The starting design is a 69-residue minibinder with three helices and a short strand, modeled against a head decoration protein. Every statement about binding here traces back to a computed assessment of a predicted structure, and neither structures nor outcomes are measured.

Target sequence: MKRDRVEMIVPVDVSADMDAGTILEYDSTNHYYTAYSSGTPVAVLLEDVTAGQSPATAKVLFEGEIDEDDLASTPDEDVKAALRNVGIYVISTTNVNY

Starting binder sequence: MSEKERILAEYRQRLQEEYERQKRERPGLPKVIDVDAYLANIPPEMRPVVVEETHEFLEALRAARRREQ

Folding the sequences together gives this model.
Amino acid sequence: MKRDRVEMIVPVDVSADMDAGTILEYDSTNHYYTAYSSGTPVAVLLEDVTAGQSPATAKVLFEGEIDEDDLASTPDEDVKAALRNVGIYVISTTNVNY
Amino acid sequence: MSEKERILAEYRQRLQEEYERQKRERPGLPKVIDVDAYLANIPPEMRPVVVEETHEFLEALRAARRREQ
């Protein structure tokens, strides 16, 4: 099974802190990626973002696998399905927590 | 063709060339594309337009991969 991985350093919402692993949606009004809330999950943040940082950019996962333990919040099945539709696969490679 | 249209056309070509270069030269490795570096070198008014173009590029890549499956 072959697995492509695509990461890009793109504009992100810096109005508040975002942790690495935050699931993102695209904001076509402000032209940046922001924390998923009501839109469509399309990406996952790969590094911490500090409110007000400059440059207002960060490394973002657009395609590939990501460990569920690396996500900032627990995605429900609808969110996991939306991520699969864009080529992001939430996996569990080591799930040994009690 | 306006200066803005030329900037976008050159950006699209640069994105495609970089994607293909990494695919050819780093097979099996993550493709890492630094859009921020490009944005720093263009007029601020063009940055929102270039970001939209980047998003469209990603959507096109996704569509192409689904066809290959």
């Amino acid at each position: 099974m072959k697995r492509d991985r695509v990461e890009m350093i793109v504009p992100v919402d810096v109005s508040a802190d975002m942790d690495a692993g935050t699931i993102l949606e695209y904001d076509s009004t402000n032209h940046y990626y922001t924390a998923y809330s009501s839109g469509t999950p399309v990406a996952v943040l790969l590094e911490d973002v500090t409110a007000g940082q400059s440059p207002a950019t960060a490394k973002v996962l657009f395609e590939g696998e990501i460990d569920e333990d690396d996500l900032a919040s627990t995605p429900d099945e609808d969110v996991k399905a939306a991520l699969r539709n864009v080529g992001i696969y939430v996996i569990s490679t080591t799930n040994v927590n009690y | 063709m306006s200066e803005k249209e030329r900037i976008l056309a050159e950006y699209r070509q640069r994105l495609q060339e970089e994607y293909e270069r990494q695919k050819r030269e780093r097979p099996g490795l993550p493709k890492v594309i630094d859009v921020d570096a490009y944005l720093a070198n263009i007029p601020p008014e063009m940055r929102p337009v270039v970001v939209e173009e980047t998003h469209e590029f990603l959507e096109a890549l996704r569509a192409a991969r689904r066809r290959e499956q």

Binder residues 31 to 36 run alongside a target strand, making backbone hydrogen bonds to its Arg5, Glu7 and Ile9. The binder's third helix lies across target Met8, Pro11, Tyr26, His31, Tyr33 and Phe62, and its far end reaches Glu63, Asn85 and Val86. Each mutant is built from and compared with the best design so far, called the parent. Substitutions are always in the binder.

## Mutant 1

When glutamate in place of Lys31 is modeled, the complex is destabilized. In the parent, this strand residue forms a salt bridge with target Asp4 and backbone bonds with Arg5 and Glu7. The mutant has no reliable pose, but repulsion between the new carboxylate and Asp4 is a plausible cause.

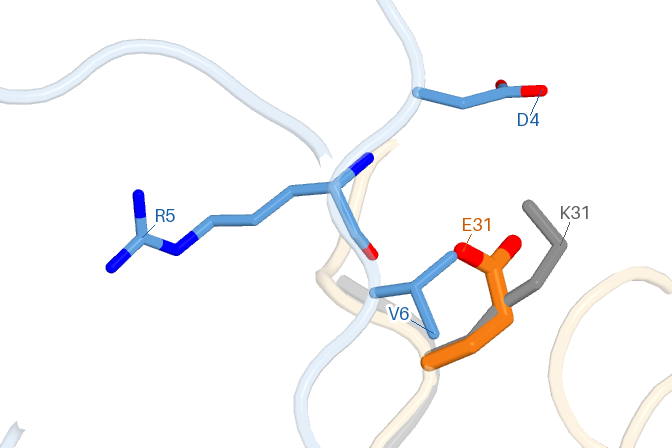
Glutamate (orange) in place of binder Lys31 (gray), with target Asp4, Arg5 and Val6 (blue). The close-ups each come from a single predicted structure, whose polar contacts are dashed; the discussion ignores those that don't recur across predictions.

## Mutant 2

Aspartate in place of Lys31, with valine in place of Leu39, is predicted to reduce affinity relative to the parent. The model cannot place this mutant with confidence. An acid again replaces the partner of target Asp4, while valine shortens the second-helix side chain that rests on target Pro11. Either could contribute.

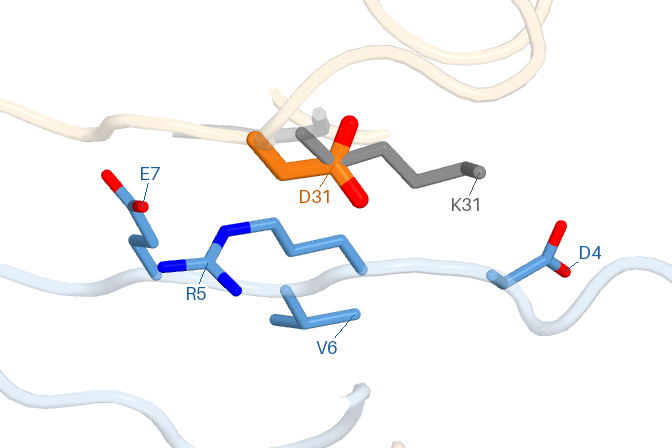
Aspartate in place of binder Lys31, with target Asp4, Arg5, Val6 and Glu7.

## Mutant 3

With threonine in place of Val35, phenylalanine in place of Leu39 and lysine in place of Leu58, predicted binding falls sharply. The original residues touch target Val10, Pro11, and Met8 with Phe62, respectively. No dependable pose emerges. Adding a hydroxyl, a ring and a charge to these nonpolar contacts may disrupt them, though the effects cannot be separated.

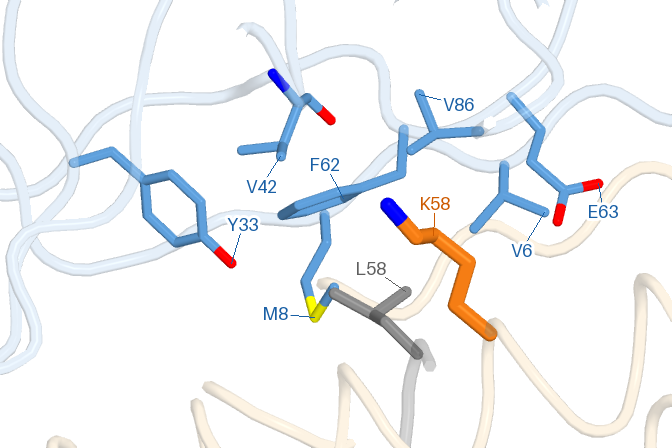
Lysine in place of binder Leu58, with target residues including Met8, Tyr33 and Phe62.

## Mutant 4

Lysine in place of Pro30, leucine in place of Asp36 and tryptophan in place of His55 together severely undermine the computed interaction. In the parent, Pro30 lies against target Arg5, Asp36 meets Ile9 and Thr57, and His55 rests on Tyr26 while hydrogen-bonding to Tyr33. The mutant's placement is uncertain. A looser loop, a lost polar group or an oversized ring could each be responsible.

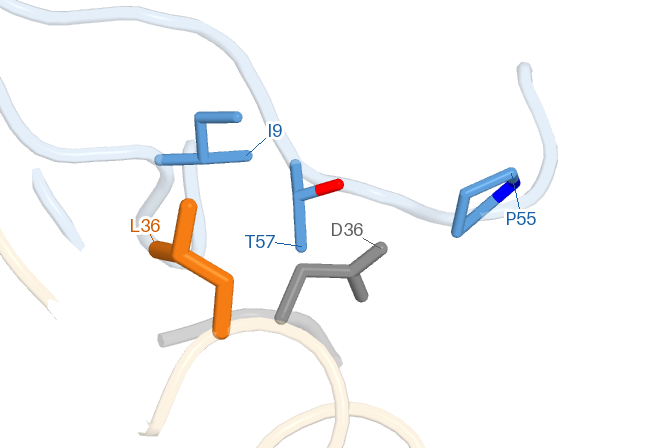
Leucine in place of binder Asp36, overlaid on the parent's pose, with target Ile9, Pro55 and Thr57.

## Mutant 5

When leucine in place of Arg66 is modeled, the complex is essentially unaffected. Arginine, near the end of the third helix, hydrogen-bonds to the backbone of target Asn85, whereas leucine makes no lasting contact. This peripheral bond appears dispensable, and the parent is retained.

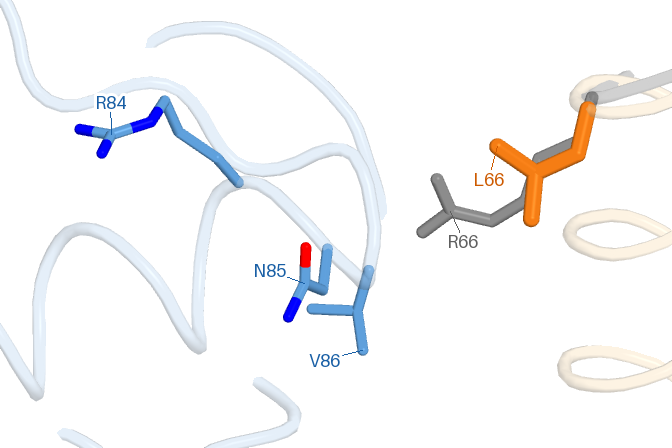
Leucine in place of binder Arg66, with target Arg84, Asn85 and Val86.

## Mutant 6

Asparagine in place of Leu39, with serine in place of Arg66, is predicted to lower affinity. The binding mode is unresolved. Since the bond from Arg66 to target Asn85 seems expendable, suspicion falls on placing a polar amide against target Pro11, although serine may carry its own cost by weakening the helix.

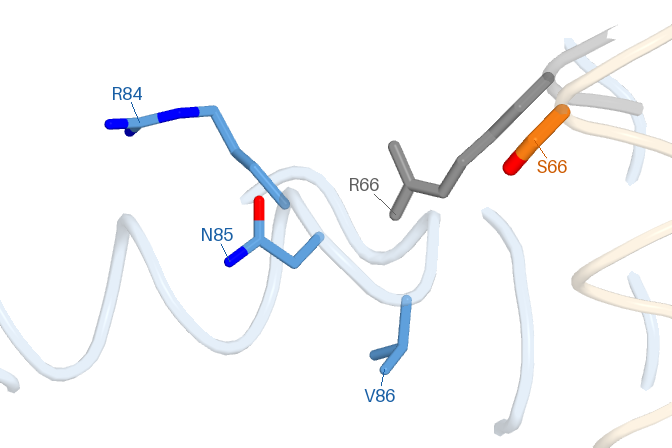
Serine in place of binder Arg66, with target Arg84, Asn85 and Val86.

## Mutant 7

With glutamate in place of Asp34, valine in place of Leu39 and isoleucine in place of Glu52, predicted binding drops steeply. In the parent these positions contact target Ile9, Pro11 and Tyr26, respectively. Isoleucine cannot reproduce the side-chain hydrogen bond from Glu52 to Tyr26, but without a trustworthy pose this is only one candidate explanation.

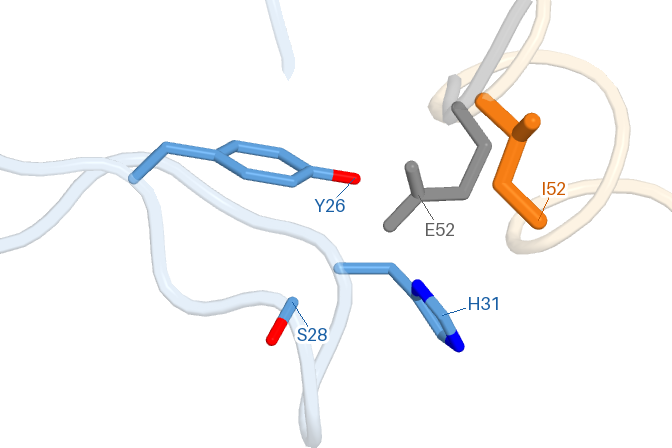
Isoleucine in place of binder Glu52, with target Tyr26, Ser28 and His31.

## Mutant 8

Leucine in place of Asp36, tryptophan in place of His55 and leucine in place of Arg62 greatly weaken the computed interaction. Arg62 normally lies against target Val86, and the mutant settles into no clear arrangement. The first two substitutions recur from mutant 4, which suggests that at least one suits its site poorly, near target Thr57 or the Tyr26 and Tyr33 rings.

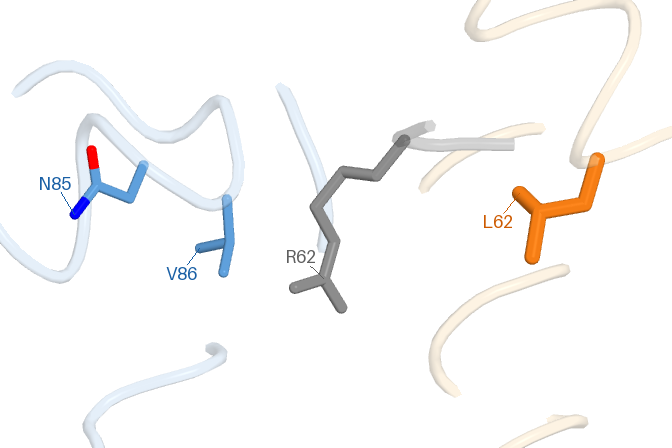
Leucine in place of binder Arg62, overlaid on the parent's pose, with target Asn85 and Val86.

## Mutant 9

When asparagine in place of Asp36 is modeled, the stability of the complex is about the same. The amide stays against target Thr57 and gains a hydrogen bond to it, while the backbone bond to Ile9 is no longer seen. A negative charge seems unnecessary at this second-helix position. The substitution is not carried forward.

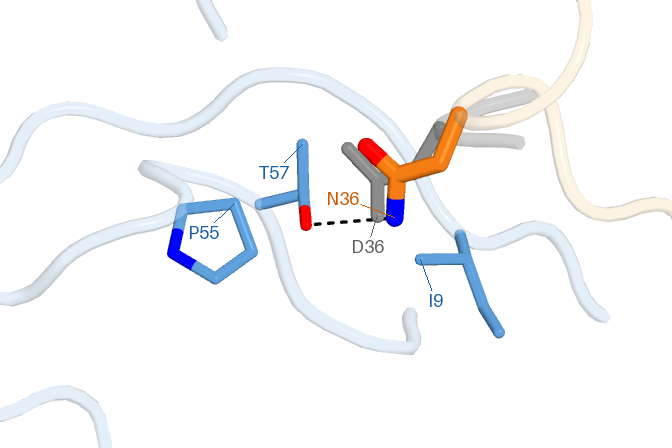
Asparagine in place of binder Asp36, with target Ile9, Pro55 and Thr57.

## Mutant 10

Valine in place of Asp34 is predicted to reduce affinity, and the pose becomes uncertain. Asp34 lies against target Ile9, where a hydrophobic residue might seem suitable, so the contacts do not explain the loss. Aspartate may instead help organize the junction between the binder's strand and second helix.

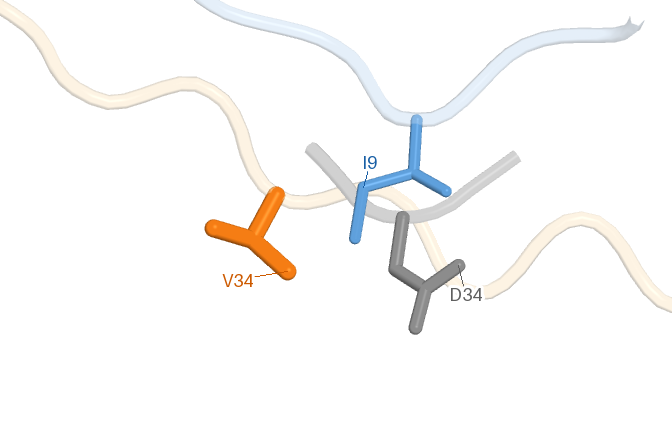
Valine in place of binder Asp34, overlaid on the parent's pose, with target Ile9.

## Mutant 11

With valine in place of Lys31, predicted binding rises markedly. The backbone bonds to target Arg5 and Glu7 persist. Position 31 gives up its salt bridge with target Asp4, but binder Lys23 in the first helix now forms one. Valine favors strand geometry and probably steadies the pairing without the repulsion expected of glutamate or aspartate. This mutant becomes the parent.

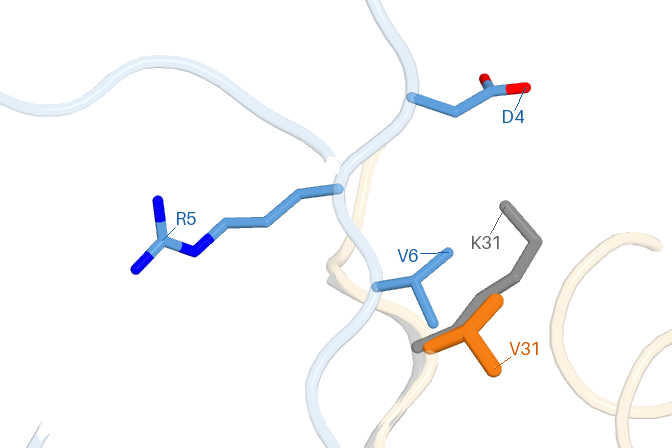
Valine in place of binder Lys31, with target Asp4, Arg5 and Val6.

## Mutant 12

Alanine in place of Glu10, phenylalanine in place of Ile42 and arginine in place of Glu68 strongly reinforce the computed interaction. These positions, in the first helix, a loop and the third helix, make no persistent target contact before or after, and binder Arg65 even loses its salt bridge with target Asp4. Contacts therefore do not account for the gain. A better-supported fold or less negative charge facing an acidic target might. All three substitutions are carried forward.

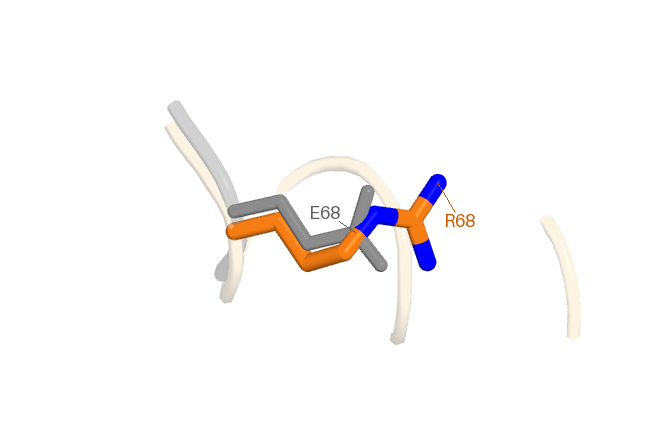
Arginine in place of binder Glu68, with no target residue near enough to be drawn.

## Mutant 13

When glycine in place of Pro30, arginine in place of Glu52 and phenylalanine in place of Leu58 are modeled, the complex is greatly destabilized. Glycine only grazes target Arg5, and arginine loses the hydrogen bond to Tyr26, merely brushing that residue and His31. Phenylalanine still meets target Met8 and Phe62, but binder Ile33, Val35 and Phe57 all lose contact with Met8. The larger ring may force this cluster apart, although the other substitutions could share responsibility.

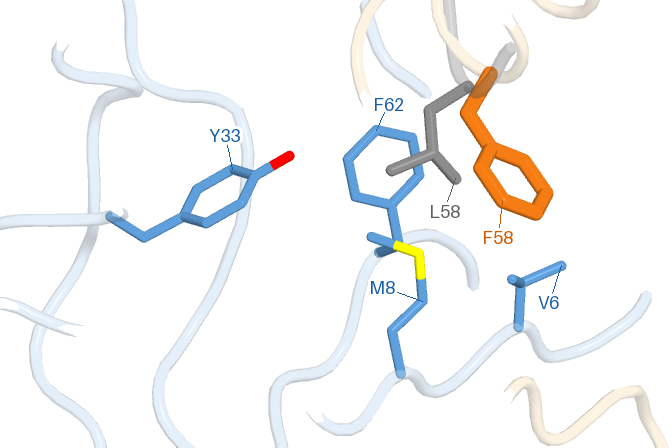
Phenylalanine in place of binder Leu58, with target Val6, Met8, Tyr33 and Phe62.

## Mutant 14

Isoleucine in place of Val35, threonine in place of Pro48 and serine in place of Val51 are together predicted to reduce affinity substantially. Isoleucine keeps the contacts with target Met8 and Val10 and adds packing against Ile9 and Pro11, while threonine still touches His31. Serine, however, scarcely reaches target Pro11, Tyr26 and His31, which Val51 covers, and binder Phe57 leaves Met8. Loss of nonpolar packing at position 51 is a likely contributor, though it is not tested alone.

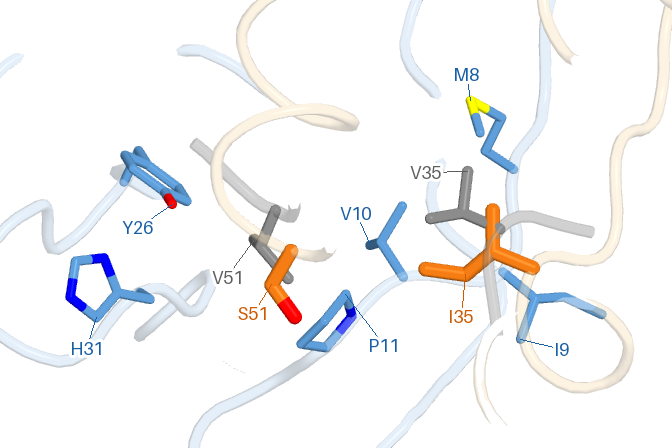
Isoleucine in place of binder Val35 and serine in place of Val51, with target Met8 through Pro11, Tyr26 and His31.

## Mutant 15

With threonine in place of Ile33, tyrosine in place of Asp36 and methionine in place of Pro48, predicted binding falls a long way. In the parent, Ile33 pairs with the target strand and covers Met8, Asp36 meets Ile9 and Thr57, and Pro48 touches His31. No convincing pose is found. Added polarity beside Met8 or bulk beside Thr57 could be to blame.

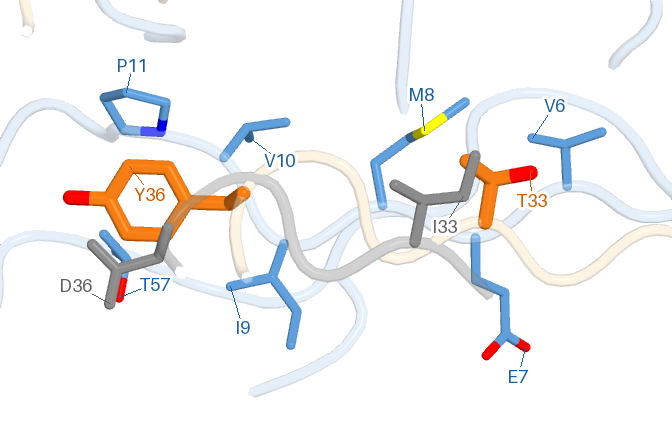
Threonine in place of binder Ile33 and tyrosine in place of Asp36, with target Val6 through Pro11 and Thr57.

## Mutant 16

Glutamate in place of Asp36 leaves the computed interaction largely undisturbed. The backbone bond to target Ile9 and the contact with Thr57 both remain. Together with the asparagine mutant, this suggests that the site accepts polar side chains of modest size. The parent stays unchanged.

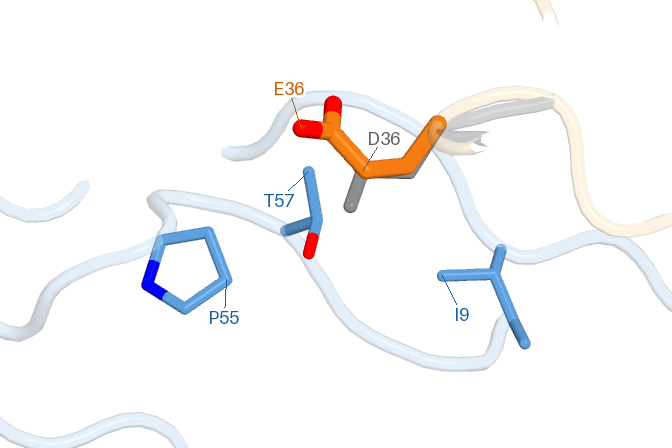
Glutamate in place of binder Asp36, with target Ile9, Pro55 and Thr57.

## Mutant 17

When isoleucine in place of Lys23, methionine in place of Leu58 and phenylalanine in place of Arg65 are modeled, the complex is destabilized. Isoleucine touches target Asp4 but cannot form the salt bridge. Phenylalanine trades a salt bridge with target Glu63 and a hydrogen bond to Tyr89 for contact with Arg3. Methionine keeps target Met8 and Phe62 and also reaches Val6. The lost charge pairs plausibly outweigh the added packing.

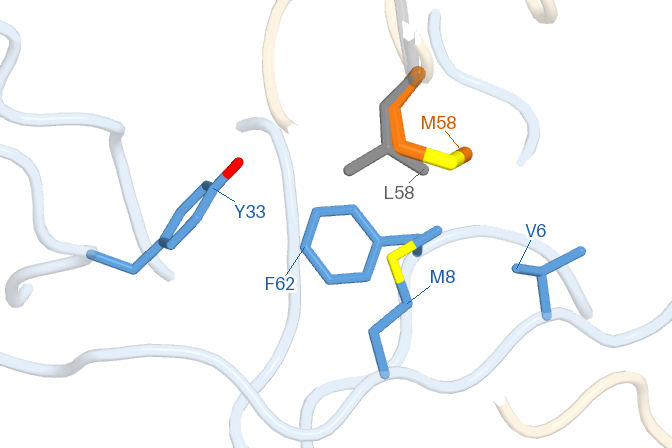
Methionine in place of binder Leu58, with target Val6, Met8, Tyr33 and Phe62.

## Mutant 18

Glycine in place of Val49, with valine in place of Leu58, is predicted to enhance affinity. Position 49 has no steady contact with the target in either form. Val58 still meets target Met8 and Phe62, and binder His55 gains packing against Tyr33. The smaller side chain may let the third helix settle closer, but neither substitution can be credited alone. Both are kept.

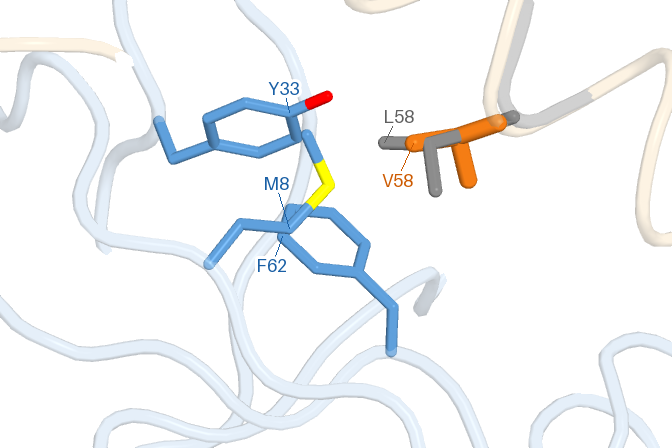
Valine in place of binder Leu58, with target Met8, Tyr33 and Phe62.

## The final design

Mutant 18 is the best design overall, with a confidently modeled interface and much stronger predicted binding than the start. It carries Ala10, Val31, Phe42, Gly49, Val58 and Arg68.

Final binder sequence: MSEKERILAAYRQRLQEEYERQKRERPGLPVVIDVDAYLANFPPEMRPGVVEETHEFVEALRAARRRRQ

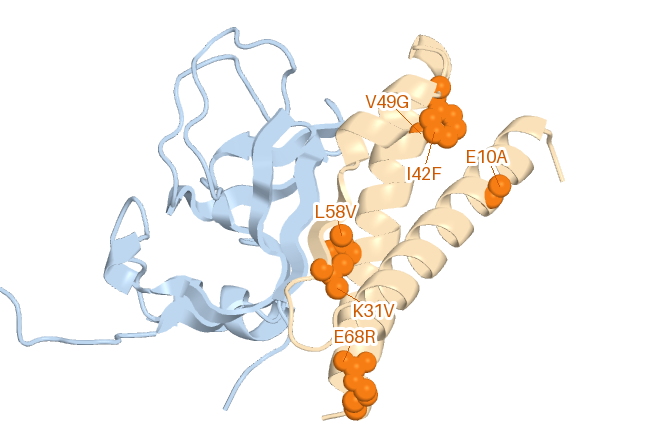
The final complex, with the target in pale blue, the binder in pale orange and side chains that differ from the start as orange spheres.

The predictions favor a binder that pairs its backbone with target Arg5, Glu7 and Ile9. Valine at binder position 31 has the clearest individual support, and acids there are disfavored. Aspartate is preferred to valine at 34, while 36 accepts aspartate, asparagine or glutamate.

They also favor compact nonpolar side chains over target Met8, Val10, Pro11 and Phe62, supplied by binder Ile33, Val35, Leu39, Val51 and Val58. At the edges, binder Glu52 and His55 hydrogen-bond to target Tyr26 and Tyr33, Lys23 and Arg65 pair with target Asp4 and Glu63, and Arg62 bonds to the target backbone around Val86. Binder Arg66 appears replaceable. Polar residues in the nonpolar patch, large rings at 36, 39, 55 or 58, and removal of the charge pairs all accompany weaker predicted binding, although that evidence comes from combined substitutions. Positions outside the interface also matter in the models, for reasons the contacts do not reveal.